# Side-chain swaps in a minibinder against a CheY-like receiver domain

The binder covers a largely hydrophobic surface formed by the target's C-terminal helical region and neighbouring strands and loops, with several arginines around the rim. The target is a CheY chemotaxis protein or CheY-like receiver domain from Rhodobacterales, and the 90-residue minibinder meets it mainly through helices 3 and 4.

Target sequence: MNAHVPTPTAQNVLNIILIEDDDGDAKAVLRALSQSRIANPVHRMRDGIEALAFLRGEGATRPPEHYVVLLDINMPRMNGHEFMAELRNDPRLNRAVVFMLSTSRDETDIARAYDKNVAGYVLKGNAGMDFLRLINGVEHFWRIVVLPDMTQPGQPRGG

Starting binder: SMLEEFNKALEEILEEAVGKGLNEEEVKKLIDEKLSKFEVTEEMRDALIKFFVLSAEEGDEGLGKELLNMMMHIIDRYPDEVAKHVKPKQ

Backbone model:
């Protein structure tokens, strides 16, 4: 018998919501994240409708408390624009941090012209390095603003 | 607003830190100068130093702008939480 330590990802409270319809692209993104040793839990959704249902708690699995969204720029007709509008109009979801996934830098430049409501852009073929650069670049800021490490001892929940 | 002024100061810091390739000591000095009208917690100051030093070391102005836009996006979505760390001086 050995003592079980909680899963290696327990120290990473940030979850990744991957919205990607194409199985090949999703696998490539997941492989790139794994190759960069990103241990954050990944929840893959095929489209914005599925993602919204998950984040709203309408599915069988509870949504994570802390997450970022990786949103495929080339989604089907409920595209990133419609997803973002739903997200920003929901009081429980309107703070969500969204990165756009693109296949090329040209695609990224086009997306910037259309959507300024995203926090950044990730190339699918470089997703691990891009994610690390974005997260590591602002990680301390993120931790003190979005993910405070401590609540005061004895603070009742409900206030 | 205070946070709009804070965001503008952050943009100025990035432009100078990356444009001149500032080292850590120069970044600390620039942060203290540009944020002199604010009271900033030690945690926030340390986070900003780390961010701007990394950006200056990378030397990629486009990437630095993208990361700063991410930071300012979070500021816009979490104003009360940021206000715990950034206040105007009296």

All structures and binding outcomes here are computed, and none is measured. Each step makes one or two swaps in the parent sequence, meaning the best design so far.

## Helix 4 and the adjoining helix 5

Step 1 swaps binder Met71 to Tyr in helix 4, where the methionine rests against target Val138 and Phe141. For this binder, the swap is predicted to hinder binding severely. The tyrosine hydrogen-bonds to the backbone of target Gly137, but both it and binder Phe51 lose contact with Val138, suggesting that the ring disturbs nearby packing.

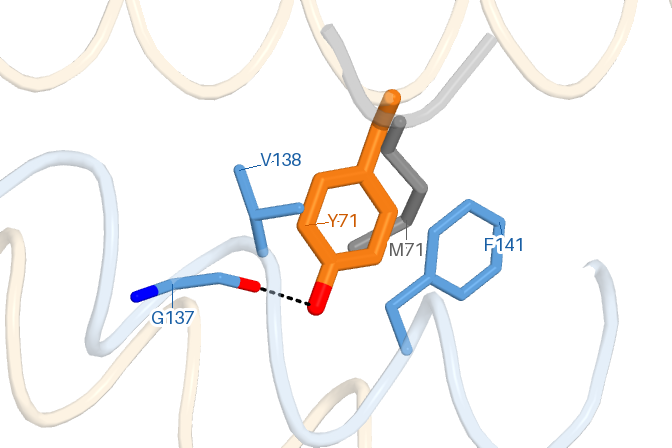
Binder Met71 (gray) to Tyr (orange), with target Gly137, Val138 and Phe141 (blue). The close-ups each come from a single predicted structure, whose polar contacts are dashed; some don't hold up in repeat predictions, and the text doesn't count them.

Step 2 swaps binder His73 to Gln, replacing a ring that lies on target Asn117, Val118 and Ala119. Under this swap, predicted binding is worse. The glutamine hydrogen-bonds to the backbone of target Arg95 and the binder shifts, so histidine may help hold helix 4 in register.

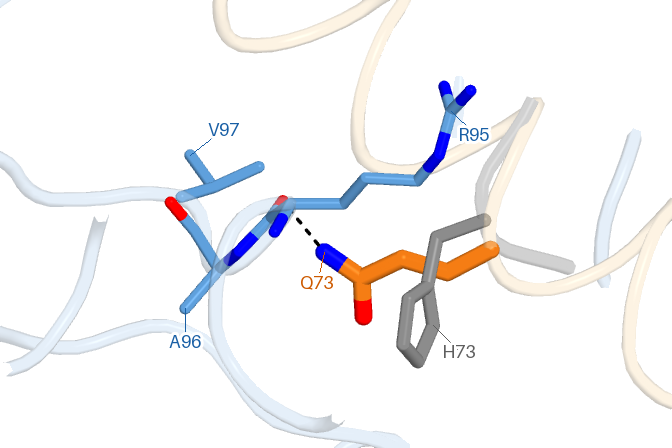
His73 to Gln near target Arg95, Ala96 and Val97, with the old binder overlaid on the new pose.

Step 3 swaps binder Glu66 to Asn and Arg77 to Met. Glu66 pairs with target Arg112 and hydrogen-bonds to the Tyr121 backbone, while Arg77 contacts target Arg88, Arg95 and Asn117. Predicted affinity goes down. Asn66 only grazes the target and Met77 keeps just Arg95, so lost polar contacts at either site could be responsible.

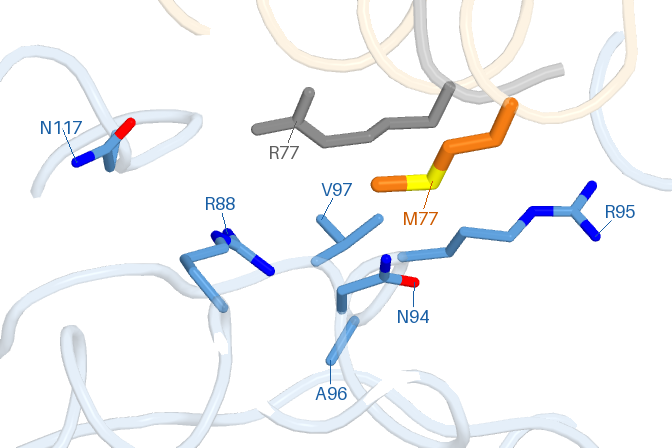
Arg77 to Met, with target Arg88, Arg95 and Asn117.

Step 4 swaps binder His73 to Phe, again against the target loop from Asn117 to Ala119. The computed outcome for engagement of the target is a loss. Phenylalanine touches target Val97, Asn117 and Ala119, while binder Arg77 leaves target Arg88. A ring alone seems insufficient, and histidine's size or polarity may matter.

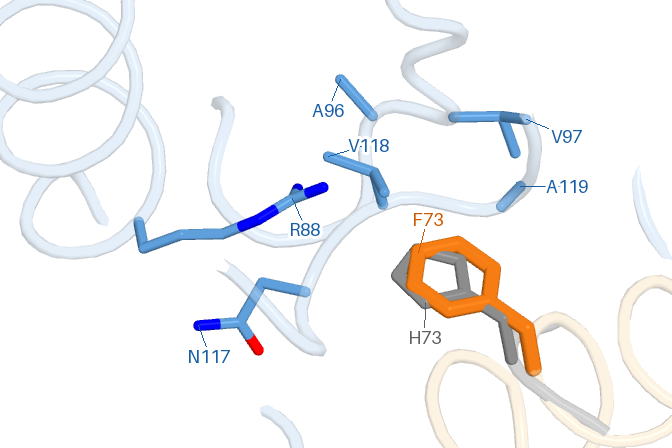
His73 to Phe, with target Arg88, Val97, Asn117 and Ala119.

Step 5 combines binder Met71 to Tyr with Glu81 to Trp in helix 5. The methionine touches target Val138 and Phe141, and the glutamate touches target Val145. This variant is predicted to bind far more loosely. It has no reliable placement on the target, so contacts cannot explain the result, although Tyr71 is already harmful alone.

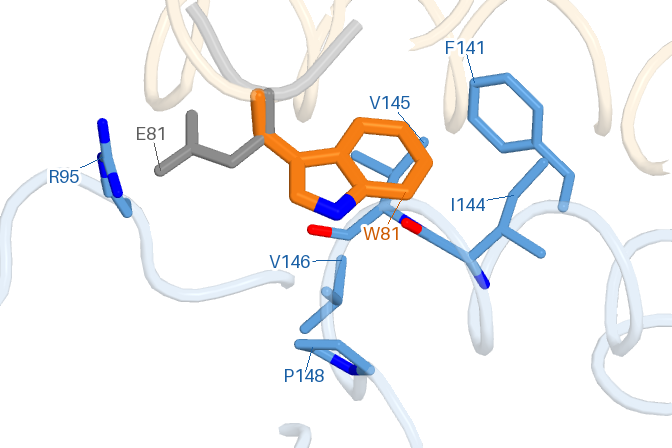
Glu81 to Trp, overlaid on the parent pose near target Arg95 and Val145.

Step 6 swaps binder Met70 to Phe, in a pocket lined by target Phe99, Ala119, Leu134, Val138 and Trp142. The swap is predicted to help binding and enters the parent sequence. Phenylalanine keeps those contacts and adds target Val97 and Ile135, probably because its larger, rigid side chain fills the hydrophobic pocket more completely. Nearby, binder Glu66 gains a salt bridge to target Arg133.

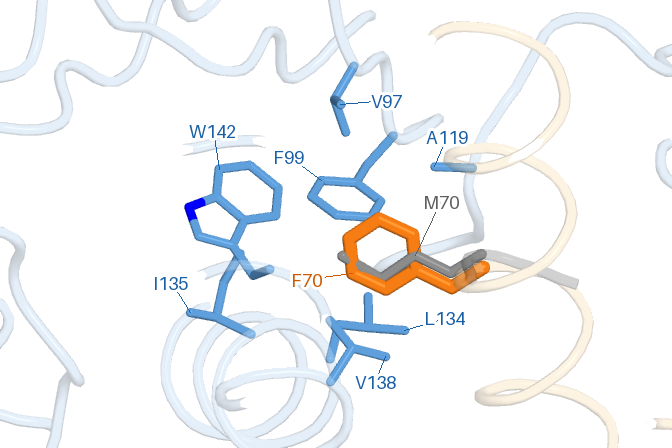
Met70 to Phe among target Val97, Phe99, Leu134, Ile135, Val138 and Trp142.

## The Arg95 rim and hydrophobic face of the target

Step 7 swaps binder Arg77 to Glu. The arginine lies against target Arg88 and Arg95 and hydrogen-bonds to Asn117. Under this charge reversal, modelled binding is far worse. Glutamate only brushes Arg95, and the binder shifts. Arginine's reach and hydrogen bonding apparently count for more than relief from like-charge repulsion.

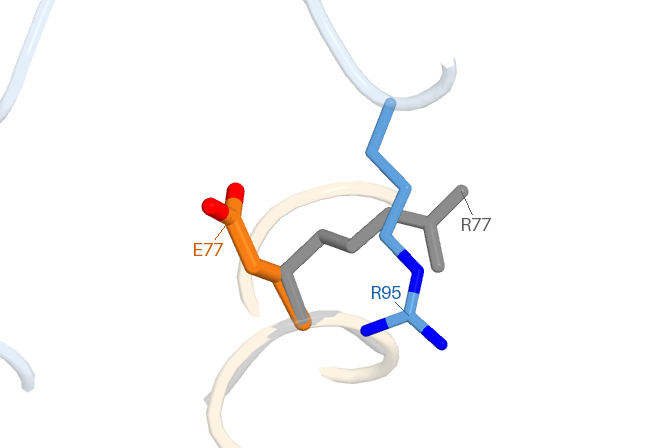
Arg77 to Glu near target Arg95, with the old binder overlaid on the new pose.

Step 8 swaps binder Met44 to Gln in helix 3, where methionine covers target Phe141 and Ile144. Predicted affinity drops sharply, and no dependable bound structure emerges. The side chains are similar in size, so the likely cost is placing a polar amide against a nonpolar patch.

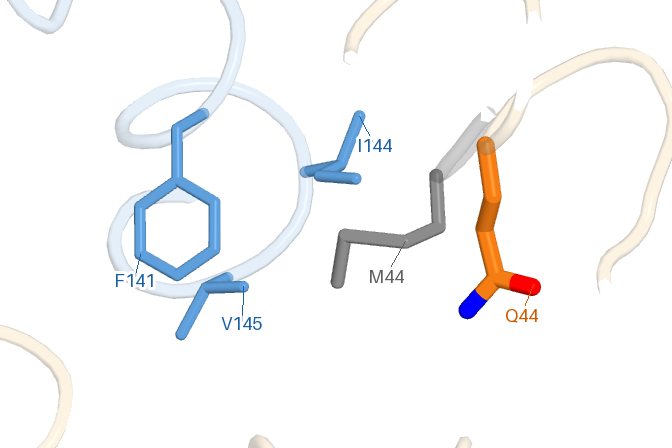
Met44 to Gln, overlaid on the parent pose near target Phe141, Ile144 and Val145.

Step 9 swaps binder Phe70 to Met, in the pocket beside target Phe99, and Met71 to Arg, against target Phe141. The computed outcome is a large loss, with the binding position unresolved. Removing the ring and burying a charge could both contribute.

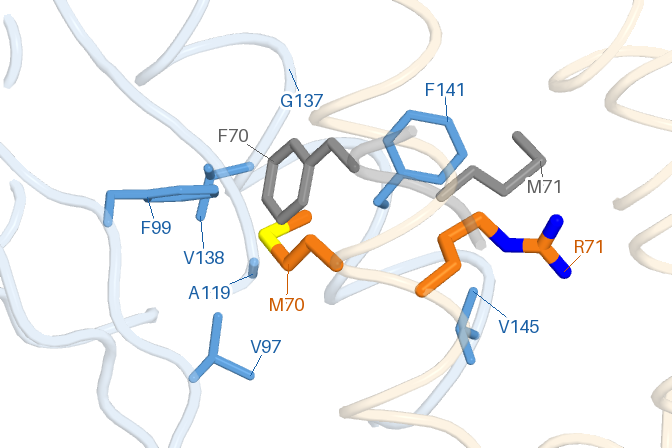
Phe70 to Met and Met71 to Arg, with target Phe99, Val138 and Phe141.

Step 10 swaps binder Asp76 to Lys, at a helix 4 position with no persistent target contact. The variant is expected to bind much more loosely. Lysine only skims target Arg95, while binder Glu66 loses its salt bridge and binder Arg77 leaves target Arg88. Extra positive charge may be unwelcome near this rim, but the contacts do not clearly explain so large an effect.

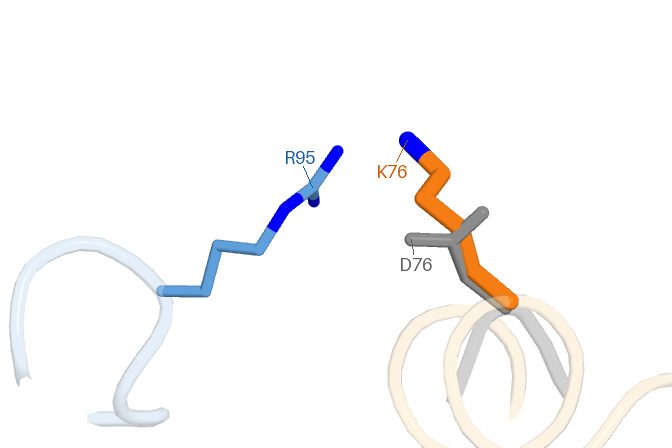
Asp76 to Lys near target Arg95, with the old binder overlaid on the new pose.

## The edges of the interface and adjacent core positions

Step 11 swaps binder Leu54 to Phe in helix 3, where leucine scarcely reaches target Asn136 and Gly137. The swap is predicted to be roughly binding-neutral and is not kept. The ring settles on Gly137, but binder Glu66 loses its contacts with target Arg133 and Leu134, perhaps cancelling the gain.

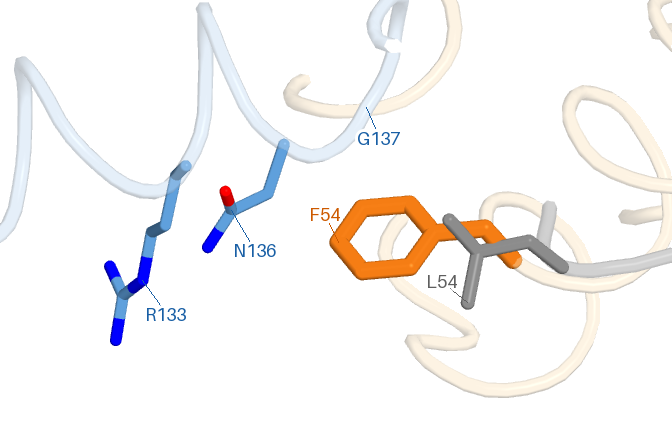
Leu54 to Phe, with target Arg133, Asn136 and Gly137.

Step 12 swaps binder Glu66 to Arg. In the parent sequence, this glutamate pairs with target Arg133 and touches Leu134. Under the swap, predicted binding is better, and Arg66 is carried forward with Phe70. Arginine forms a salt bridge with target Asp130, lies against Tyr121 and hydrogen-bonds to its backbone. This edge offers both charges, and the longer side chain probably benefits from combining several kinds of contact.

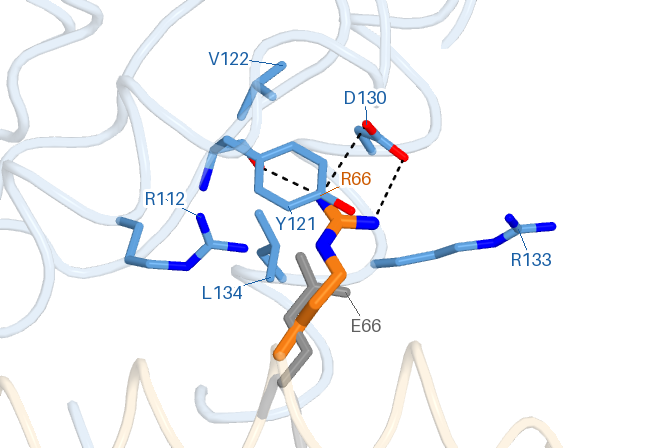
Glu66 to Arg, with target Tyr121, Asp130, Arg133 and Leu134.

Step 13 swaps binder Met71 to Tyr and His85 to Phe, at positions touching target Phe141 and Ile144 respectively. Predicted affinity falls. Both rings keep those partners and Tyr71 adds target Val138, but binder Phe51 again loses Val138. Step 1 makes the tyrosine the likelier cause, although Phe85 is not tested alone.

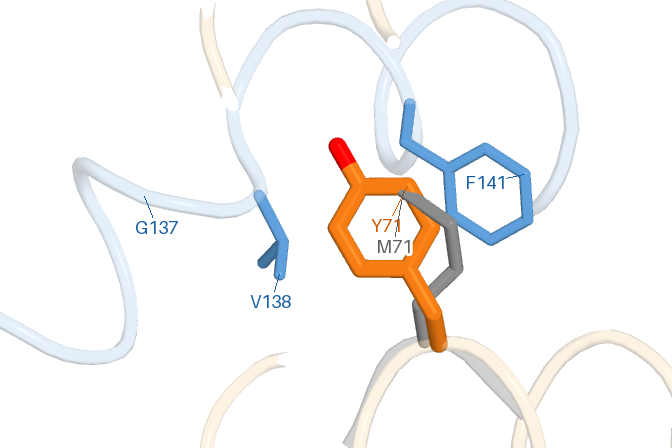
Met71 to Tyr, with target Gly137, Val138 and Phe141.

Step 14 applies binder His73 to Gln to the current parent sequence, where histidine touches target Val97, Val118 and Ala119. The modelled outcome for engagement is a large loss. Glutamine again turns to target Arg95 and the binder shifts, with Arg66 losing its bonds to target Tyr121 and Asp130. This supports a positioning role for histidine.

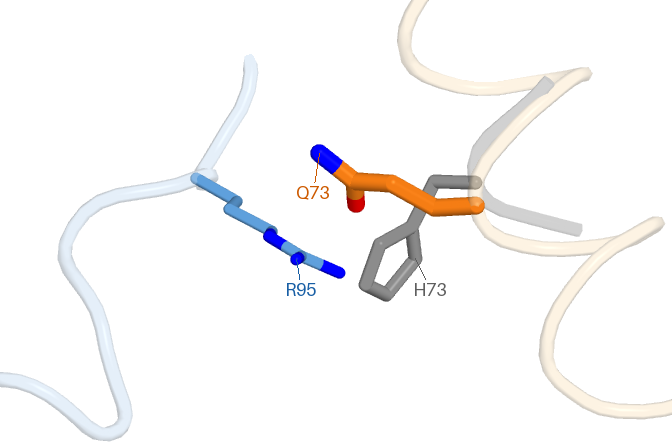
His73 to Gln beside target Arg95, with the old binder overlaid on the new pose.

Step 15 swaps binder Asn69 to Tyr and Glu81 to Lys. Asn69 grazes target Ala119, while Glu81 pairs with target Arg95 and rests on Val145. The variant is predicted to bind about as tightly as the parent sequence, which is retained. Tyr69 remains peripheral and Lys81 keeps Val145. Binder Asp80 takes over the salt bridge, which may explain the tolerance.

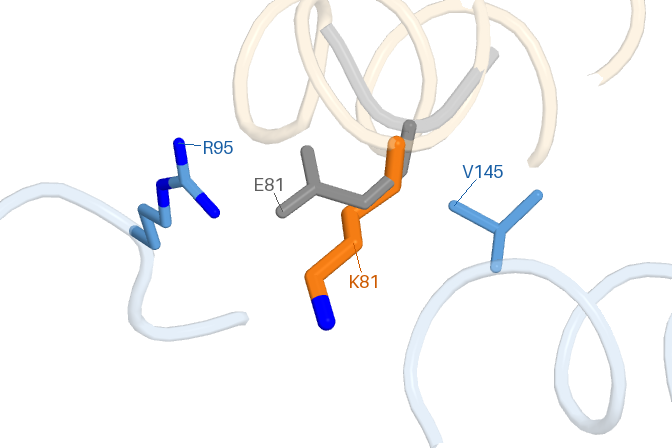
Glu81 to Lys, with target Arg95 and Val145.

## Helix 3 along the target's helical face

Step 16 swaps binder Met44 to Pro and Leu48 to Lys. Met44 covers target Phe141 and Ile144, and Leu48 lightly touches Phe141. The pair is predicted to hinder binding severely and yields no trustworthy placement. Proline may distort the helix, and lysine brings charge near a hydrophobic patch, but their effects cannot be separated.

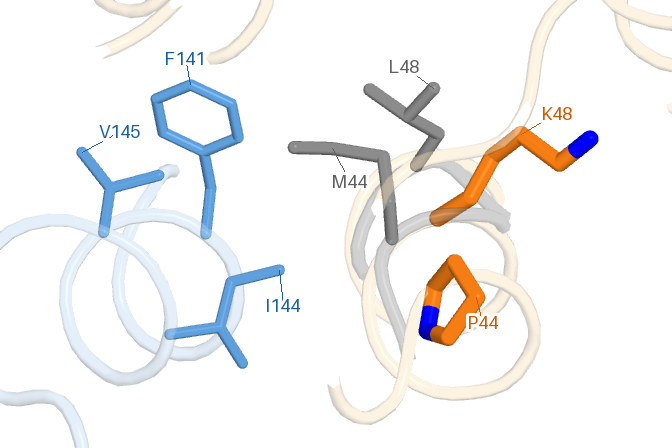
Met44 to Pro and Leu48 to Lys, overlaid on the parent pose near target Phe141 and Ile144.

Step 17 swaps binder Lys50 to Tyr and Leu54 to Tyr. Lys50 lies against target His140, and Leu54 just reaches target Asn136 and Gly137. Under these swaps, computed binding is better, and both are kept. Tyr50 stays on His140, while Tyr54 covers Asn136 and Gly137 and hydrogen-bonds to the backbone of target Arg133. Phenylalanine's neutral showing at position 54 suggests a role for the hydroxyl, but neither tyrosine is tested alone.

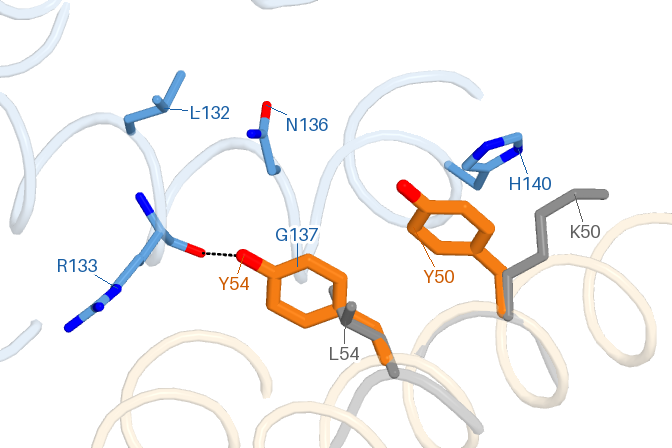
Lys50 to Tyr and Leu54 to Tyr, with target Arg133, Asn136, Gly137 and His140.

## The whole interface

The best design carries Lys50 to Tyr, Leu54 to Tyr, Glu66 to Arg and Met70 to Phe. Its predicted binding is far better than that of the starting binder, and its interface is modelled with confidence.

Final binder: SMLEEFNKALEEILEEAVGKGLNEEEVKKLIDEKLSKFEVTEEMRDALIYFFVYSAEEGDEGLGKRLLNFMMHIIDRYPDEVAKHVKPKQ

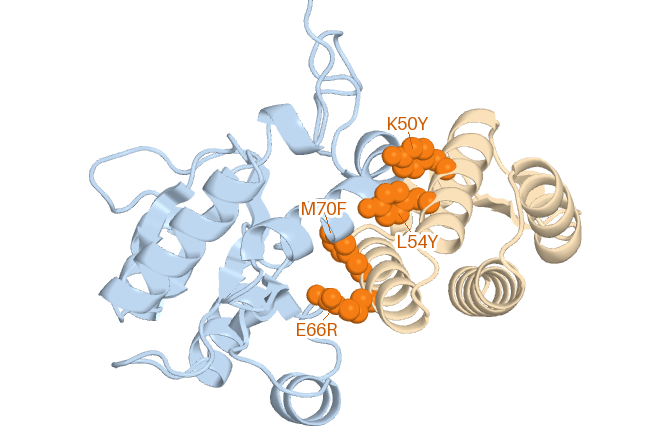
The final complex, with the target pale blue, the binder pale orange and side chains that differ from the start as orange spheres.

The predictions favor a hydrophobic centre, with binder Phe70 filling the pocket around target Phe99 and Trp142, and binder Met44 and Met71 against target Phe141. Beside the target's loops, they favor histidine at binder position 73 and a long arginine at 77, despite the nearby positive charge. Elsewhere they favor binder Arg66, reaching target Tyr121 and Asp130, and tyrosines together at binder positions 50 and 54. Binder positions 69 and 81 appear more tolerant.

The predictions weigh against tyrosine at binder position 71, glutamine at 44, glutamine or phenylalanine at 73, lysine at 76 and glutamate at 77. On this surface, they favor a new hydrogen bond when the surrounding packing and the binder's position are preserved.